Side-chain variants of a minibinder against a molybdopterin synthase subunit

The target is the molybdopterin synthase sulfur carrier subunit from Alphaproteobacteria.

Target sequence: MKVGFYGQIERPFGGPAEISVPEVGMSVAALRRLLAGRYEAEAILERTVRAAVNDEIVLETHIVYPVDTVEFMSPVSGG

Starting binder sequence: MTDYEKLRAYGRARYRVMKPGMRMATALRGDEGQMGEFYRRMMRVLDREFARFAPLVLGADTEAELRRVLREFSRIAVDEIRAEVREVAAQ

Co-folded model of the target and the binder:
């Protein structure tokens, strides 16, 4: 699964990520925890960081699958 | 197509325009004020153009017409956002 980042949240990741996701999927909330731990990037857990799946903003309970494109977007204001 | 489906497609088009805008804002490398000003200007462009095109989106009778309307919305919004970046960068 491809994961993209927009805004200051991109800094700890250094660019797009490729994440292995179970065929049964995982929630966006679970994905954030995986990314936070793997990249030592606690900022991904902040409520101001939005998640989009296949170009649509989604809730934390949304399930993502291996074929999905996931993107996280932080506010542009410095911070 | 239902109004719901049209508005979902419209939301995706708006998001796709916002992504390059976020990249432009990051590239400014200005202080918090400069980045914040551009973000506010970008959001005004998106809100204005979103409101202008909404009747055309909902009035589209075919998928092909909807696609044409959404492409024009996207083209205009991206051009205006680029102009805002240039203006903020010149400050």
């Amino acid at each position: 699964m491809k994961v993209g980042f927009y805004g200051q949240i991109e800094r700890p990741f250094g660019g797009p990520a490729e994440i292995s996701v179970p065929e049964v999927g995982m929630s966006v909330a679970a994905l954030r925890r995986l990314l936070a731990g793997r990249y030592e990037a606690e900022a991904i857990l902040e409520r101001t960081v939005r998640a989009a799946v296949n170009d649509e903003i989604v809730l934390e309970t949304h399930i993502v699958y291996p074929v999905d494109t996931v993107e996280f977007m932080s506010p542009v204001s410095g911070g | 197509m239902t109004d719901y489906e049209k508005l979902r497609a419209y939301g995706r088009a708006r998001y796709r325009v916002m992504k390059p805008g976020m990249r432009m804002a990051t590239a400014l490398r200005g202080d918090e004020g400069q980045m914040g000003e551009f973000y506010r200007r970008m959001m005004r462009v998106l809100d204005r153009e979103f409101a202008r095109f909404a009747p055309l989106v909902l009035g589209a009778d075919t998928e092909a017409e909807l696609r044409r309307v959404l492409r024009e919305f996207s083209r205009i919004a991206v051009d205006e956002i680029r102009a805002e970046v240039r203006e903020v960068a010149a400050q």

All structures and binding outcomes described here are computational predictions, and none comes from an experiment.

1. The first step, E32->D in helix 2 of the binder, has a positive predicted effect relative to the starting design. Glutamate only grazes target G78, whereas aspartate lies lightly against target Q8, S77 and G78. Since the charge is unchanged, the shorter side chain may simply hold its carboxylate in a more suitable place beside this loop. The variant becomes the reference, the best design so far, on which the next swap is made.

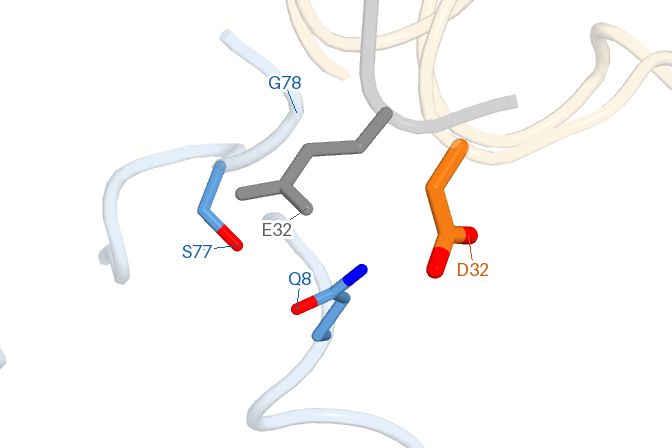
Binder swap E32->D, with the old side chain in gray, the new one in orange, and target Q8, S77 and G78 in blue. Only one of the repeated predictions is pictured each time, with dashes for its possible hydrogen bonds; the discussion ignores those that don't recur across predictions.

2. G36->H, a turn further along helix 2, is disfavored by the calculation. Glycine sits at the edge of target V76, S77 and G78, while histidine packs against V76, and binder D32 gains a hydrogen bond to target Q8. These added contacts do not explain the decline, although a bulky ring may be hard to accommodate so near the loop. The reference keeps G36.

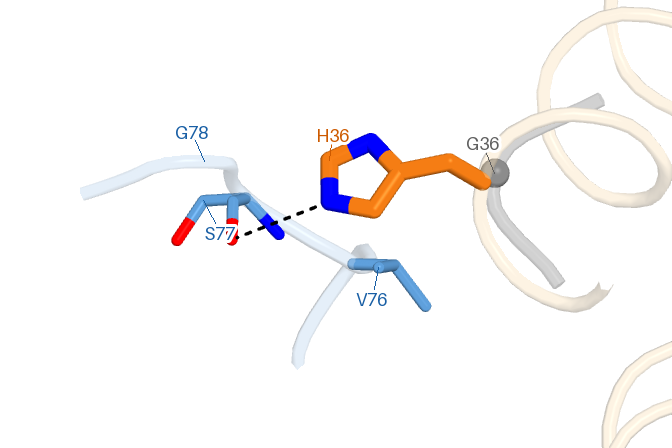
Binder swap G36->H beside target V76, S77 and G78.

3. With Y39->S in helix 2, predicted affinity is lower. The tyrosine rests against target P75 and V76, but serine reaches only V76. Aromatic rings pack well on proline, so the loss of that nonpolar contact is a likely cost, and the swap is dropped.

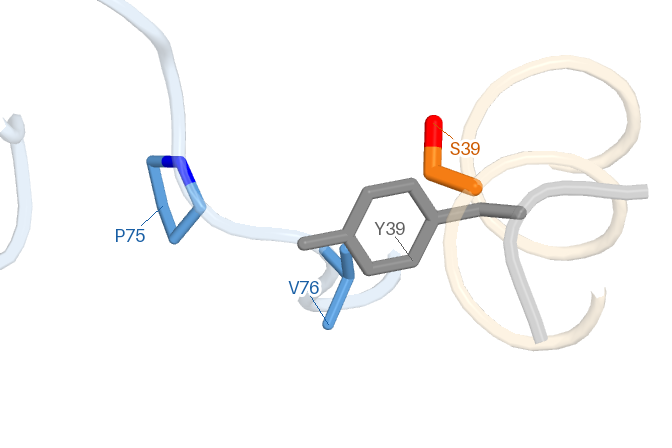
Binder swap Y39->S, shown with target P75 and V76.

4. K19->F in helix 1 has a large negative predicted effect. In the reference, lysine lies against target Y6 and E71 and forms salt bridges with target D55 and E71. The phenylalanine variant cannot be placed reliably on the target, so its contacts are unknown. A neutral ring would presumably leave these acidic residues without an important partner. K19 is retained.

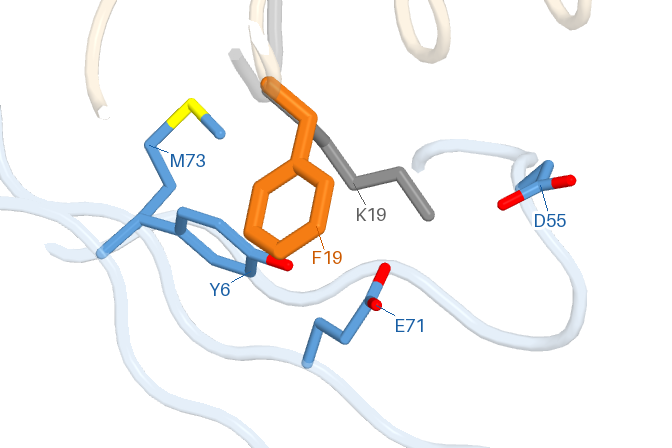
Binder swap K19->F, with the variant superimposed on the earlier design's pose, near target Y6, D55, E71 and M73.

5. After R40->H in helix 2, predicted affinity is essentially unchanged. Arginine has only a marginal contact with target G78, and histidine makes no persistent contact at all. The position appears to contribute little to the interface, and the reference keeps its arginine.

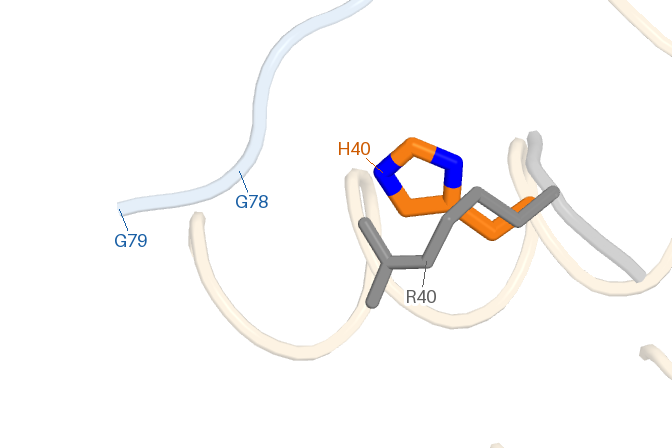
Binder swap R40->H with target G78 and G79.

6. For A25->E in helix 1, the predicted effect is negative. Alanine brushes target V76, and glutamate instead makes an equally faint contact with target G7. The contacts say little about the cause, but a charge brought to the edge of the interface without a partner may be costly. The swap is not carried forward.

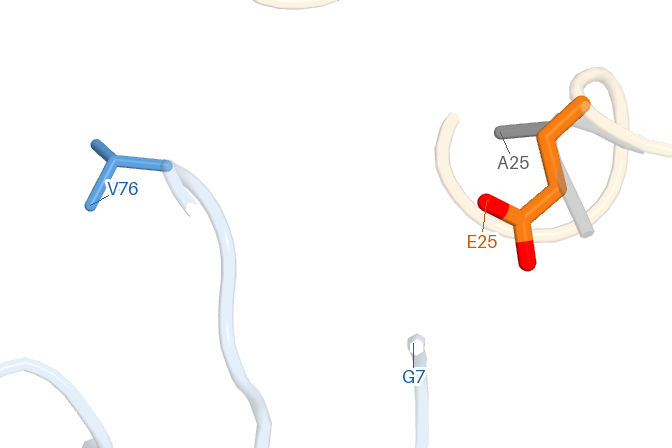
Binder swap A25->E near target G7 and V76.

7. K19->R in helix 1 is strongly disfavored by the calculation. Lysine pairs with target D55 and E71 and lies along target Y6, whereas the arginine variant yields no dependable binding arrangement. Positive charge alone is therefore insufficient in the model, perhaps because the longer side chain and broad guanidinium group fit poorly where a compact amino group sat. The reference stands.

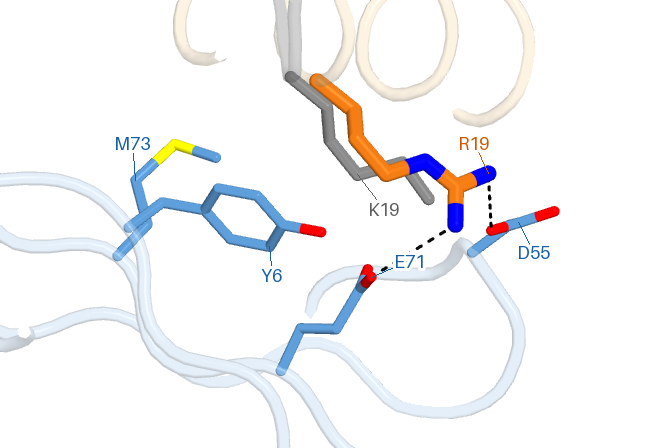
Binder swap K19->R among target Y6, D55, E71 and M73.

8. Predicted affinity is much lower with K19->W in helix 1. The modelled complex becomes too uncertain for contacts to be assigned. Although tryptophan could in principle stack with target Y6, it cannot replace the salt bridges from lysine to target D55 and E71, and its bulk may add a steric penalty. Lysine stays.

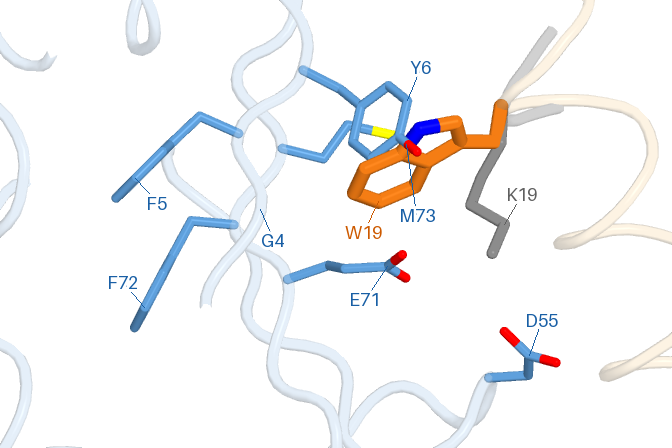
Binder swap K19->W, with the variant overlaid on the earlier design's pose, among target residues including Y6, D55, E71 and M73.

9. The calculation disfavors Y39->L in helix 2. Like serine, leucine keeps the contact with target V76 and loses the one with P75. Elsewhere, binder M35 gains packing against target Q8, while binder R23 loses its hydrogen bond to the backbone of target F5. Hydrophobic character alone seems not to replace the reach and flat face of tyrosine, which remains in the reference.

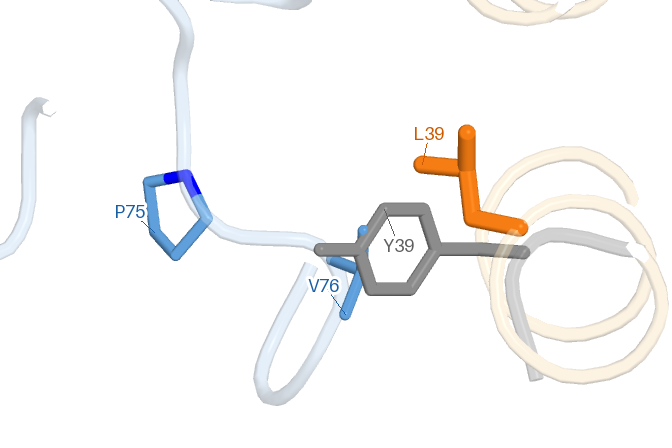
Binder swap Y39->L beside target P75 and V76.

10. K19->V in helix 1 gives a much lower predicted affinity. No trustworthy placement of the binder emerges. Valine is short and uncharged, so it could not span the distance to target D55 and E71 or pair with them as lysine does; its branched side chain is also less suited to a helix. The swap is discarded.

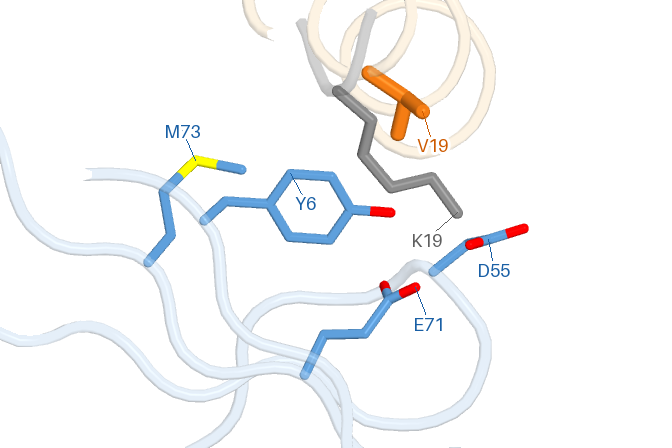
Binder swap K19->V, with the variant set onto the earlier design's pose, alongside target Y6, D55, E71 and M73.

11. The predicted effect of Y15->N in helix 1 is strongly negative. Tyrosine covers a patch formed by target A52, D55, I57, E71 and M73, and makes a hydrogen bond to E71. With asparagine, the calculation does not settle on a reliable complex. A small polar amide probably cannot fill this partly nonpolar surface, and Y15 is kept.

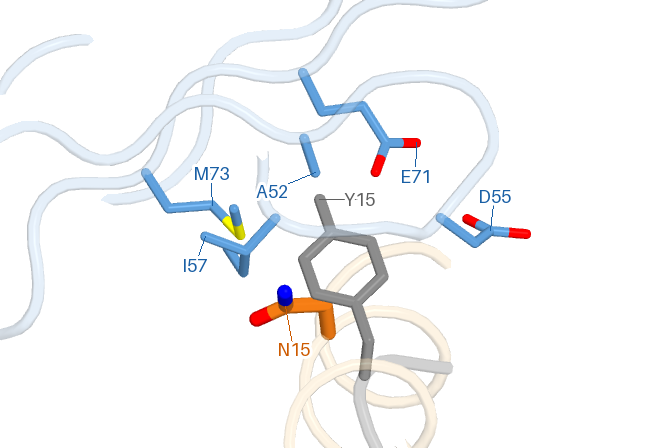
Binder swap Y15->N with target A52, D55, I57, E71 and M73.

12. K19->M in helix 1 is heavily disfavored by the calculation. Once more, the position of the binder on the target is uncertain. Methionine is unbranched and flexible like lysine but carries no charge, so this result suggests that the salt bridges to target D55 and E71 matter beyond any packing against Y6. The reference is unchanged.

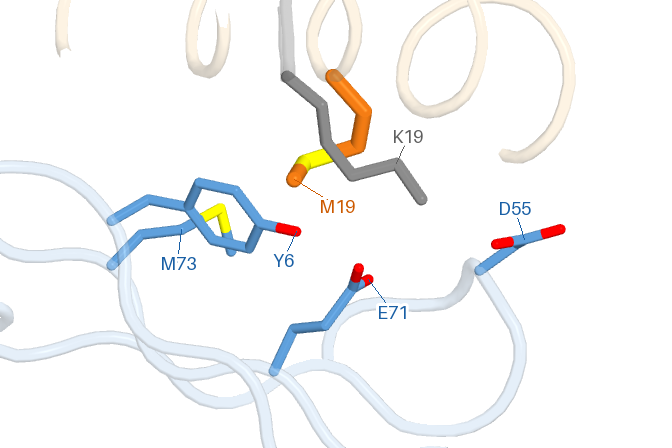
Binder swap K19->M near target Y6, D55, E71 and M73.

13. With Y15->H in helix 1, predicted affinity is lower. Histidine preserves the hydrogen bond to target E71 and the packing against target A52 and D55, but no longer packs against I57, E71 or M73. The penalty is milder than for asparagine, consistent with a smaller ring doing part of the work of tyrosine. Y15 remains in place.

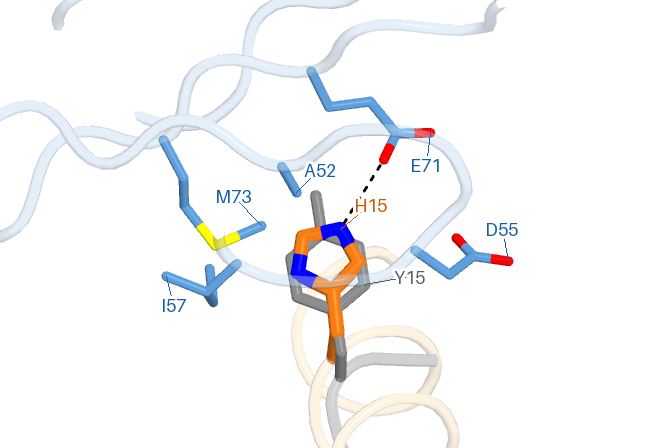
Binder swap Y15->H beside target A52, D55, I57, E71 and M73.

14. R29->L, in the loop between helices 1 and 2, is favored by the calculation. Arginine has no lasting contact with the target, and leucine only skims target Q8. The larger change is at binder D32, which now packs against target V76 and hydrogen-bonds to the backbone and side chain of target S77, while binder Y39 gives up its contact with V76. The benefit may thus be indirect, arising from a shift in how helix 2 meets the target loop. This variant, carrying E32->D + R29->L, becomes the reference.

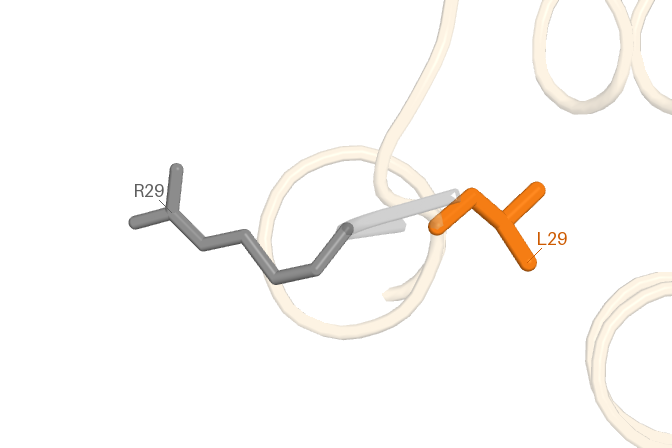
Binder swap R29->L, with the old binder superimposed on the new pose and no target residue close enough to be drawn.

15. D31->N, in the same binder loop, gives a higher predicted affinity. Aspartate and asparagine both make only glancing contact with target Q8, so the contacts do not account for the gain. One possibility is that removing a negative charge next to binder D32 eases local repulsion. The swap joins the reference.

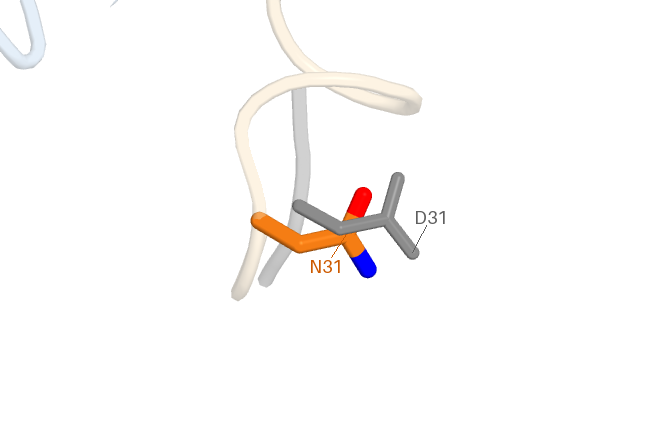
Binder swap D31->N, with no target residue near enough to appear.

16. For Y39->M in helix 2, the predicted effect is large and negative. Tyrosine in the current reference lies against target P75, whereas methionine holds no stable contact with the target. Binder D32 also loses its hydrogen bonds to target S77, and binder M35 no longer packs against target Q8. As with serine and leucine, the P75 contact is absent, which suggests that the ring helps to seat helix 2. Y39 is retained.

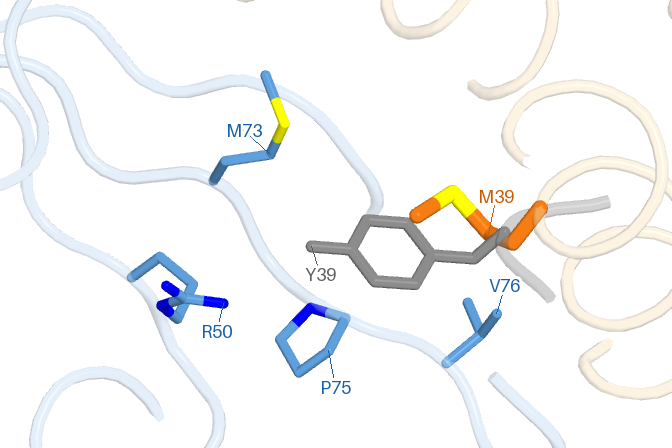
Binder swap Y39->M with target R50, M73, P75 and V76.

17. K19->R in helix 1, now made on the reference with the altered loop, lowers predicted affinity sharply. Here arginine reproduces the contacts of lysine, packing against target Y6 and forming salt bridges with target D55 and E71. The visible losses are at binder M35, which parts from target Q8 and P75. The local contacts do not explain the penalty, but fitting the larger side chain may disturb the interface further away. The reference keeps lysine.

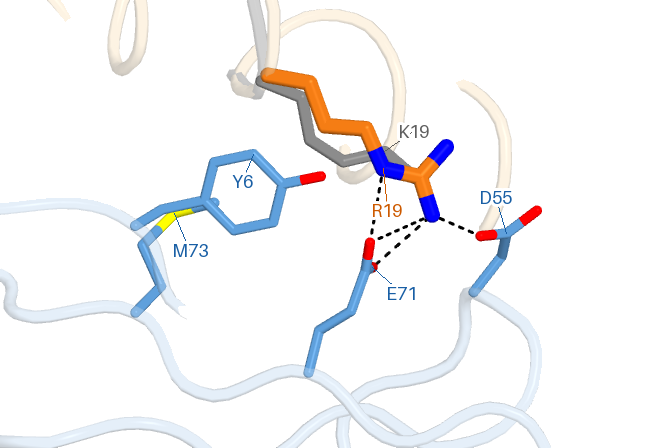
Binder swap K19->R, shown with target Y6, D55, E71 and M73.

18. The calculation strongly disfavors R8->K, near the beginning of helix 1. Lysine maintains the salt bridge with target E56 but lacks the packing that arginine makes against that residue, and binder M35 loses its packing against target Q8. These changes are modest for so large an effect, though the broader guanidinium group may help to steady this end of the helix. R8 stays.

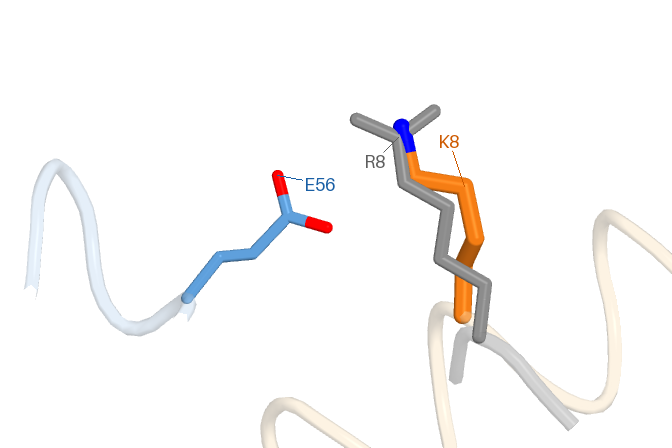
Binder swap R8->K beside target E56.

The best design overall is the reference established in step 15, which carries R29->L + D31->N + E32->D. Its predicted affinity is much higher than that of the starting design, and its interface is modelled with confidence.

Final binder sequence: MTDYEKLRAYGRARYRVMKPGMRMATALLGNDGQMGEFYRRMMRVLDREFARFAPLVLGADTEAELRRVLREFSRIAVDEIRAEVREVAAQ

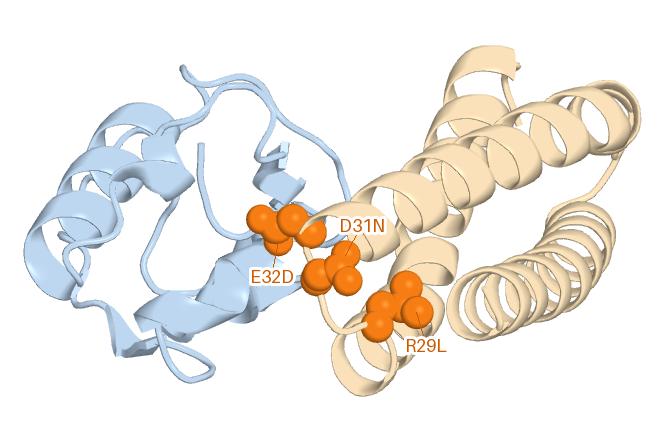
The whole final complex, with the target in pale blue, the binder in pale orange, and the side chains that differ from the start as orange spheres.

Against this target, the predictions favor a binder whose first helix presents basic side chains to the acidic target residues D55, E56 and E71, together with an aromatic ring for the adjoining nonpolar surface. Binder position 19 calls for lysine, which bridges target D55 and E71; aromatic and aliphatic replacements, methionine and even arginine all carry large predicted penalties. Position 15 is best served by tyrosine, which combines a hydrogen bond to target E71 with packing that extends to I57 and M73, and position 8 by arginine against target E56. Binder R12 and R16 also meet the acidic loop, while binder M18, M22 and R23 cover the region around target Y6 and M73, although these positions are not varied and their preferences remain untested.

Along the target loop from P75 to G78, the predictions favor tyrosine at binder position 39, against target P75, and aspartate at position 32, where it can hydrogen-bond to target S77. Binder M35 adds packing against target Q8 and P75. In the binder's connecting loop, neutral leucine at 29 and asparagine at 31 are preferred to the original charged residues, despite little direct contact. The changes to avoid, on these calculations, are smaller side chains at 15, non-aromatic ones at 39, histidine in place of G36 and glutamate in place of A25. Exchanges of lysine and arginine at 8 and 19 are also disfavored, which suggests that this target asks for a particular side-chain shape as well as a complementary charge.